# A nanobody at the helix and strand of a Corchorus proteinase inhibitor

How can a binder cover a small hydrophobic patch while accommodating the charged side chains around it? That is the problem posed by this site on proteinase inhibitor I13 (potato inhibitor I) from Corchorus. All structures and binding effects here are computed, not measured.

Target sequence: MSSYQDGGKSSCQETVVEKEETVKENRDFDDGKKRSWPELKGENVEIAKATILKERPDVYVVVLPEGAPWTMDYRSNRVRLAVNEKDQVVNVPVIG

Starting nanobody: EVQLVESGGGLVQAGGSLRLSCVASGINISDRQMAWYRQPPGNERDWVATILDPITLLADSVKGRFTVSRDNAKNTLYLQMNSLEPEDTATYYCWDPIYEIWGQGTLVTVSS

The predicted pose of the binder on its target:
């Protein structure tokens, strides 16, 4: 499972080097915090919201209708869900 | 200017109850994701609760004892805290993740 993103070592990531300047995008040591929820594609939107927020209470979730335009900006704490008329998530939810 | 102002903290005996309020101005909190966090003395902030209608989520340590809700007419978020324990002693903060704004915090002290 992509559980390895971690790499896991580096600095243990980290902690150290330019850690401060990258703190903004991820807390630290590349702590391996989840940034993508491929398993939620196809899932009911309310279940997807709850799953994301329980695992990462520091993010916020935006729900958009399938086909709606998205802004091209990046937010390090946002997860967007595109949802069809059956209330199913049609994208892979990711931070951005 | 967006502001969040918490109130309702105080000293309470273990087993007691307290309701915290967070009044928002400059934004309408209806349908908006909002959260409560707390910071115990000398420790980092910990997530307590999130509301994003229709769901509410609570940290495992407070589930069954705390409830998060809002009153849209008063633009106010609430945290009802029951069966308080000394470990609940902390400054409690209201958080708006979209504007990344915290309130000033309200101190809750639970004595045994």
């Amino acid at each position: 499972m992509s559980s390895y993103q971690d790499g896991g070592k580096s600095s243990c990531q980290e902690t150290v080097v330019e850690k401060e300047e990258t703190v903004k995008e991820n807390r630290d040591f590349d702590d391996g915090k989840k940034r993508s929820w491929p398993e939620l594609k196809g899932e009911n939107v309310e279940i997807a919201k709850a799953t994301i927020l329980k695992e990462r209470p520091d993010v916020y979730v935006v729900v958009l209708p399938e086909g709606a335009p998205w802004t091209m900006d990046y937010r390090s704490n946002r997860v967007r869900l595109a949802v069809n008329e059956k209330d199913q998530v049609v994208n892979v939810p990711v931070i951005g | 200017e967006v502001q969040l102002v918490e109130s309702g903290g105080g000293l309470v005996q273990a087993g007691g109850s307290l309701r915290l309020s967070c009044v928002a101005s400059g934004i309408n909190i209806s349908d908006r994701q909002m959260a409560w966090y707390r910071q115990p003395p000398g420790n980092e902030r910990d997530w307590v609760a999130t509301i994003l209608d229709p769901i509410t989520l609570l940290a495992d340590s407070v589930k069954g004892r705390f409830t998060v809700s809002r009153d849209n007419a008063k633009n106010t978020l609430y945290l009802q805290m029951n069966s308080l324990e000394p470990e609940d002693t902390a400054t409690y903060y209201c958080w708006d993740p979209i504007y990344e704004i915290w309130g000033q915090g309200t101190l809750v002290t639970v004595s045994s």

Numbering is sequential along each chain and follows no antibody scheme. The binder's CDR2 loop lies against a target helix carrying Glu46, Lys49, Ala50, Leu53 and Lys54. Binder Gln33, in CDR1, hydrogen-bonds to the target backbone at Val59 and Val61, while CDR3 meets target Tyr60, Arg75 and Asn77. Each candidate changes the binder and is compared with the parent sequence, the best design so far.

## The CDR2 and CDR3 contacts

The Leu58Gly + Ile98Val candidate is built from the starting sequence, and its predicted binding is about the same. Gly58 loses the backbone hydrogen bond to target Lys54, but Val98 keeps isoleucine's packing against target Tyr60 and its backbone bond to Arg75. Binder Leu52 gains contact with target Leu53, which may offset the loss. The parent sequence stays.

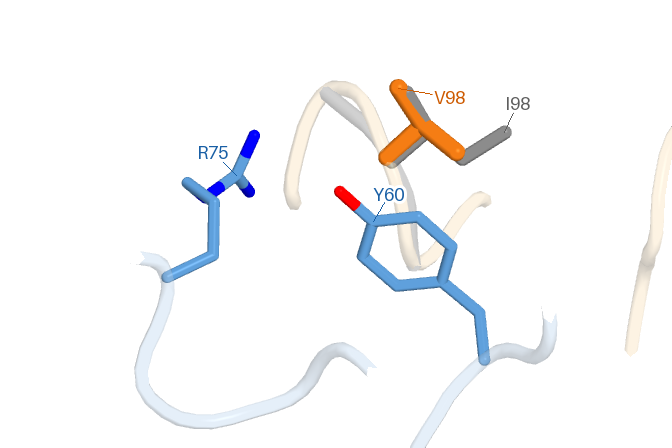
Ile98Val is shown with the old side chain gray, the new one orange, and target Tyr60 and Arg75 blue. Each close-up shows one of several predicted models, with close polar atoms joined by dashes; the text follows the consensus of the predictions, so the two can differ.

Asp53Glu + Ile55Tyr + Pro97Trp + Ile98Ala strongly disfavors predicted binding. No reliable binding arrangement emerges. In the parent sequence, Ile55 rests on the target helix, and Pro97 and Ile98 on target Tyr60. Large rings may crowd these surfaces while alanine leaves a gap.

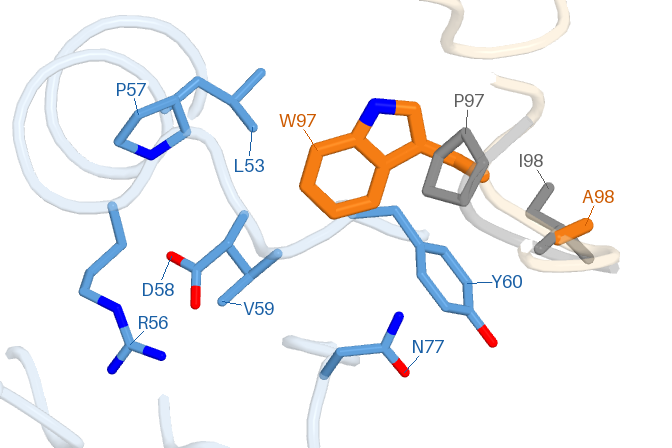
Pro97Trp and Ile98Ala are overlaid on the parent pose near target Asp58, Tyr60 and Asn77.

Pro54Arg + Leu57Arg is expected to make binding much weaker. The old residues touch target Glu46, Ala50 and Leu53, whereas the candidate cannot be placed with confidence. Arginine at 57 would plausibly put a charge on the hydrophobic patch, between target Lys49 and Lys54.

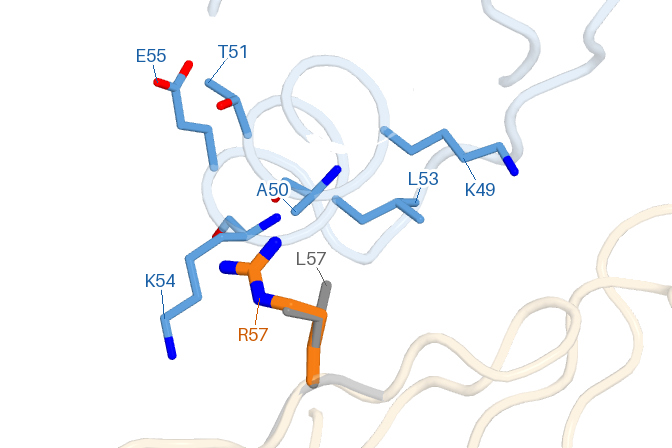
Leu57Arg is overlaid on the parent pose beside target Lys49, Ala50, Leu53 and Lys54.

## The helix face and the target's Arg75 loop

The Ile55Leu + Glu100Arg candidate is the stronger predicted binder and becomes the parent sequence. Leu55 covers target Lys49 and Ala50 as isoleucine does. Position 100 trades a salt bridge with target Arg75 for a hydrogen bond to Asn77, bringing two positive charges close, and some CDR2 packing is lost. The new bond may help, but the contacts do not readily explain the gain.

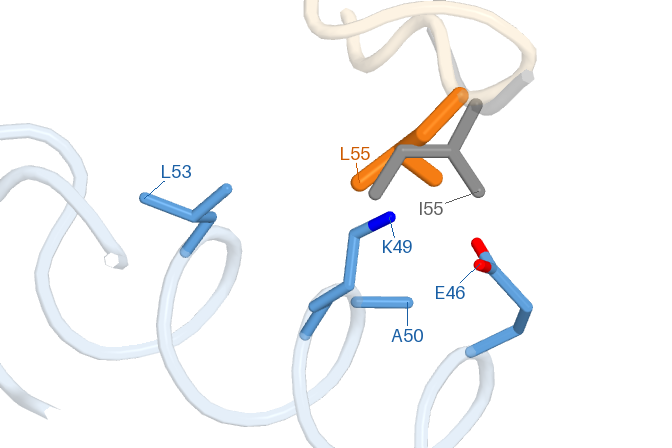
Ile55Leu faces target Glu46, Lys49, Ala50 and Leu53.

Leu52Trp + Leu57Tyr + Leu58Val + Arg100Trp weighs heavily against modelled binding, leaving no dependable pose. Binder Leu52 and Leu57 ordinarily lie against target Lys49 and Leu53, and Arg100 reaches target Asn77. Aromatic replacements may be too bulky to seat together.

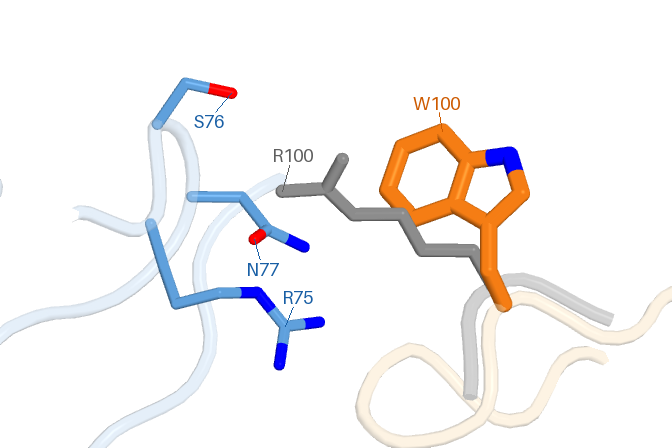
Arg100Trp is superimposed on the parent pose by target Arg75, Ser76 and Asn77.

There is reason to expect that Leu52Tyr + Ile98Val + Arg100Ala makes binding weaker. Tyr52 adds packing with target Val61 and a hydrogen bond to its backbone. However, Ala100 gives up the bond to target Asn77, and Val98 here loses the backbone bond to target Arg75. Loosening CDR3 may cost more than tyrosine supplies.

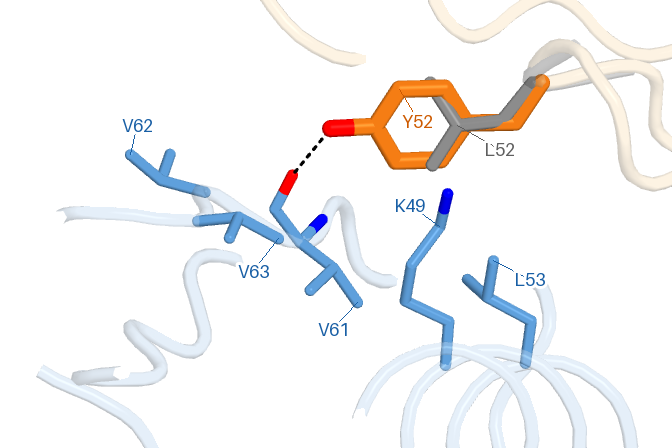
Leu52Tyr sits beside target Lys49, Leu53 and Val61.

The Gln33Ser + Leu57Phe + Arg100Asn candidate is a far weaker binder by prediction, with no trustworthy placement. Binder Gln33 normally packs against target Leu53 and Tyr60 while bonding to the neighbouring backbone. Serine is probably too short for both jobs, although the other changes could also contribute.

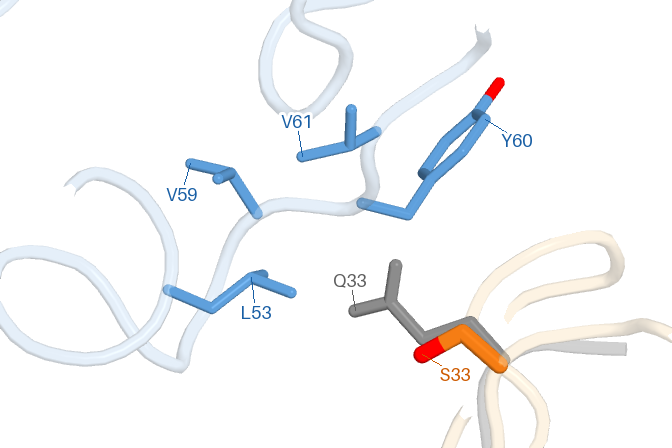
Gln33Ser is laid onto the parent pose near target Leu53, Val59, Tyr60 and Val61.

## The surfaces around target Leu53 and Tyr60

Leu55Val + Leu57Val + Ile98Gln favors predicted binding, and all three changes are carried forward. Val55 adds target Glu46 to its contacts, and Val57 adds target Lys54. Binder Thr50 and Leu52 now reach target Leu53, with Leu52 also meeting Val61. Gln98 preserves isoleucine's contacts. The shorter valines may let the whole loop settle closer, though no change is tested alone.

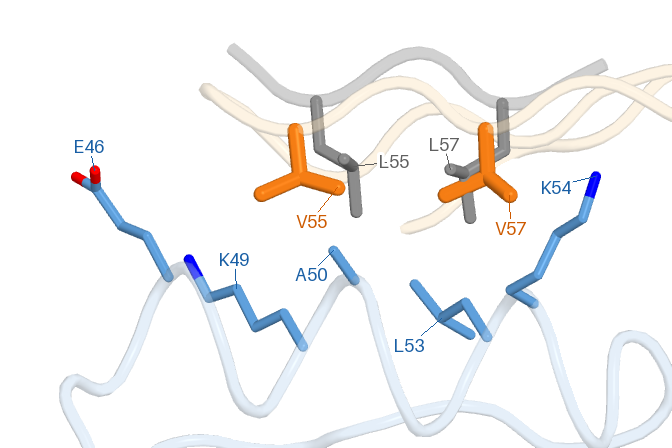
Leu55Val and Leu57Val face target Glu46, Lys49, Ala50, Leu53 and Lys54.

Val55Gln + Pro97Gln + Gln98Asp + Arg100Tyr is expected to weaken binding greatly, and the complex has no well-defined arrangement. Flexible, polar glutamines replace a valine on the target helix and a rigid proline on target Tyr60, which could unsettle both loops at once.

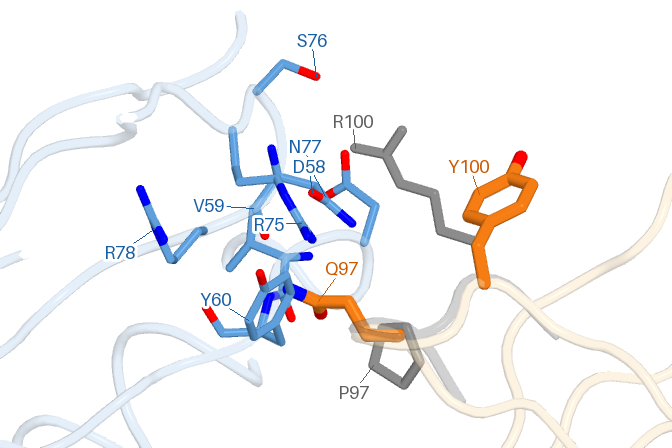
Arg100Tyr and Pro97Gln are overlaid on the parent pose near target Tyr60, Arg75 and Asn77.

Built from the same parent sequence, Val55Asp + Val57Leu is much the weaker predicted binder. Asp55 exchanges valine's packing for a negative charge near target Glu46. Leu57 keeps target Leu53 but loses Lys54, and neighbouring CDR2 contacts fall away. Because earlier parent sequences accommodate Leu57, repulsion at 55 is the likelier cause.

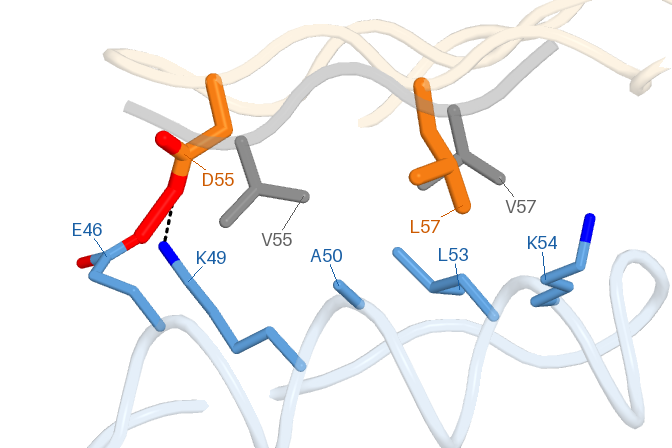
Val57Leu and Val55Asp appear with target Glu46, Lys49, Ala50, Leu53 and Lys54.

Pro97Arg + Arg100Tyr sharply disfavors computed binding. Arg97 still touches target Tyr60 and newly bonds to the Asp58 backbone, while Tyr100 retains a bond to target Asn77. Yet the backbone bonds from binder positions 97 and 98 to target Asn77 and Arg75 disappear, as does Gln33's packing against target Leu53. New side-chain contacts apparently cannot repay these losses.

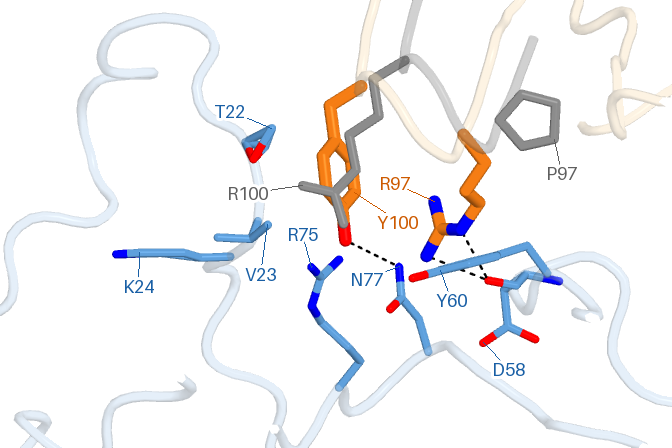
Arg100Tyr and Pro97Arg are shown among target Asp58, Tyr60, Arg75 and Asn77.

With Val55Leu + Pro97Ala + Gln98Met + Arg100Thr, binding is expected to be far weaker. Ala97 keeps proline's contacts and Thr100 still bonds to target Asn77, but Met98 loses the backbone bond to target Arg75. Leu55 no longer reaches target Glu46, and binder Thr50 and Leu52 lose target Leu53. Both loops seem to fit less closely, despite a new contact between binder Trp95 and target Asp58.

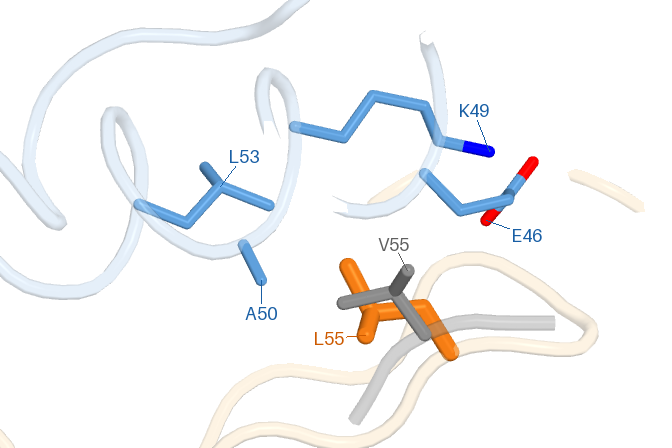
Val55Leu lies by target Glu46, Lys49, Ala50 and Leu53.

## The charged rim of the helix

The Asp53Gln + Val57Glu candidate is a much weaker predicted binder and finds no convincing pose. In the parent sequence, the Asp53 backbone bonds to target Lys49, and Val57 covers target Leu53. Even with lysines nearby, stripping water from a glutamate at this nonpolar spot is probably costly.

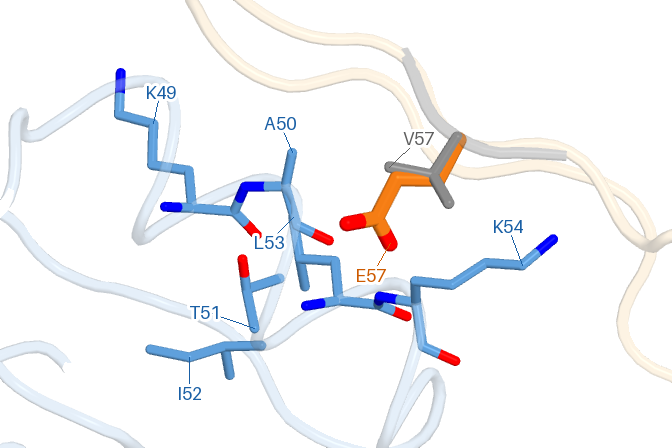
Val57Glu is superimposed on the parent pose beside target Lys49, Ala50, Leu53 and Lys54.

Asn28Ser + Pro54Ser + Leu58Tyr + Tyr99Leu favors modelled binding and gives the new parent sequence. Ser54 replaces proline's packing against target Glu46 with a hydrogen bond, and binder Asp53 switches from a backbone bond to a salt bridge with target Lys49. Tyr58 keeps the backbone bond to target Lys54, while positions 28 and 99 make no lasting contact before or after. Better polar pairing along the rim is the most plausible explanation, though it is not isolated.

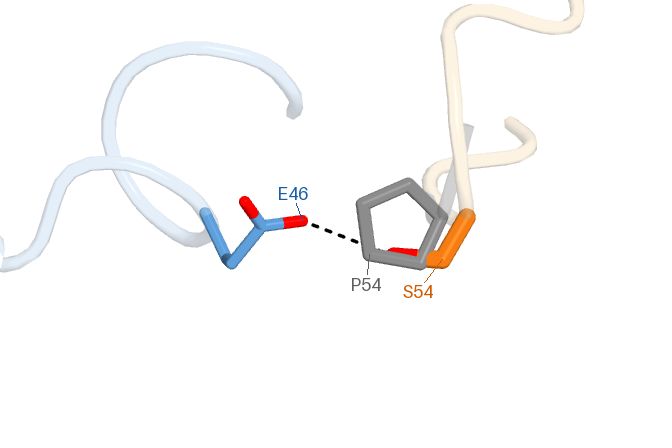
Pro54Ser is shown at target Glu46, with the old binder laid onto the new pose.

## Where the helix meets the strand

Gln33Trp + Thr50Leu + Asp53Tyr + Val55Asp is expected to make binding far weaker, with no reliable placement. The changes remove the amide that bonds to the target backbone and the charge paired with target Lys49. They also add bulk by target Leu53 and an acid near Glu46, so several causes are possible.

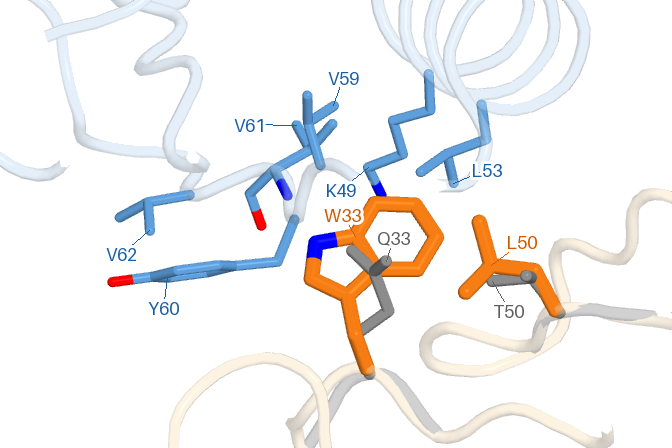
Gln33Trp and Thr50Leu are overlaid on the parent pose near target Leu53, Val59, Tyr60 and Val61.

The Gln33Trp + Leu99Tyr candidate is predicted to bind much more weakly, and its position on the target is uncertain. Tyr99 merely restores a residue that earlier parent sequences carry without steady contact. Suspicion therefore falls on Trp33, whose bulky ring cannot both donate and accept hydrogen bonds as glutamine's amide does.

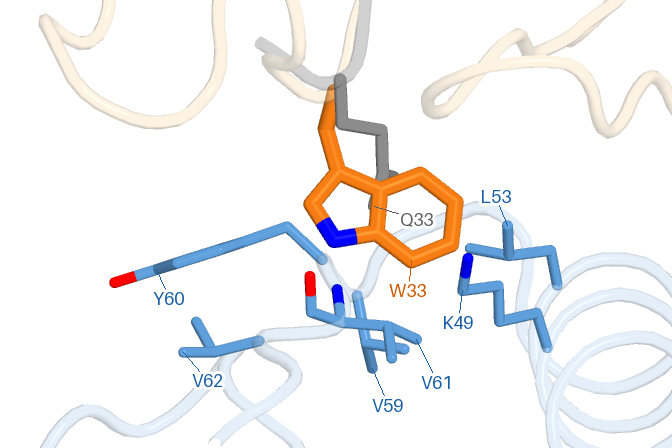
Gln33Trp is laid onto the parent pose beside target Leu53, Val59, Tyr60 and Val61.

Leu52Ala + Asp53Met + Ser54Thr + Tyr58Trp strongly disfavors predicted binding, and the binder shifts on the target. Thr54 and Trp58 preserve the hydrogen bonds at their positions. Ala52, however, loses target Val61 and only grazes Lys49 and Leu53, while Met53 cannot form the salt bridge. Lost packing and lost charge pairing probably act together.

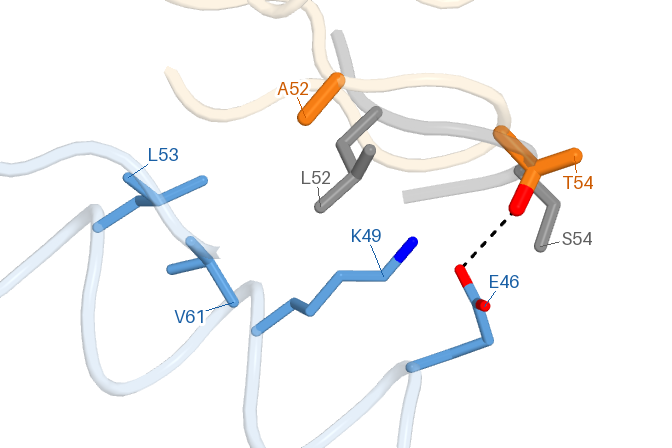
Leu52Ala and Ser54Thr appear with target Glu46, Lys49, Leu53 and Val61.

## The interface as a whole

The best design carries Asn28Ser + Pro54Ser + Ile55Val + Leu57Val + Leu58Tyr + Ile98Gln + Tyr99Leu + Glu100Arg relative to the start. It is predicted to bind far better, with a confidently modelled interface.

Final sequence: EVQLVESGGGLVQAGGSLRLSCVASGISISDRQMAWYRQPPGNERDWVATILDSVTVYADSVKGRFTVSRDNAKNTLYLQMNSLEPEDTATYYCWDPQLRIWGQGTLVTVSS

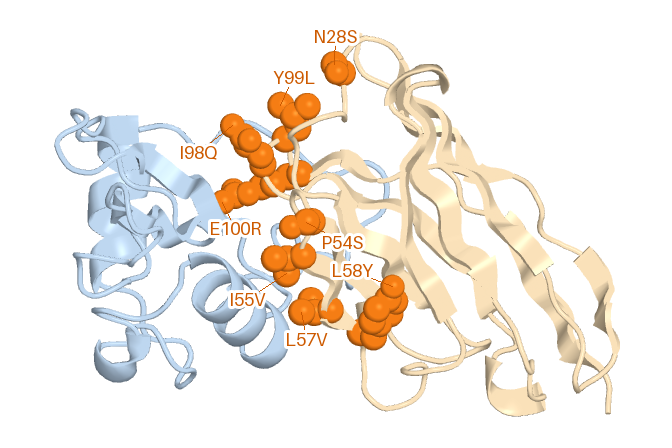
The final complex shows the target in pale blue and the binder in pale orange, with side chains that differ from the start as orange spheres.

On the target helix, the predictions favor modestly sized aliphatic binder residues: leucine at 52 and valines at 55 and 57, supported by Thr50. At the rim, they favor polar partners, with binder Asp53, Ser54 and Asp60 meeting target Lys49, Glu46 and Lys54 respectively. Binder position 58 bonds through its backbone, so its side-chain preference is less clear.

Along the strand, they favor keeping the amide of binder Gln33. In CDR3, Pro97 and Gln98 cover target Tyr60 while their backbones bond to target Asn77 and Arg75. Binder Arg100 hydrogen-bonds to target Ser76 and Asn77 despite the nearby positive charge.

The predictions argue against replacing binder Gln33 or Pro97, putting charges or large rings at 55 and 57, and gaining side-chain contacts at the expense of CDR3's backbone bonds. Since every candidate combines changes, each of these preferences remains an inference.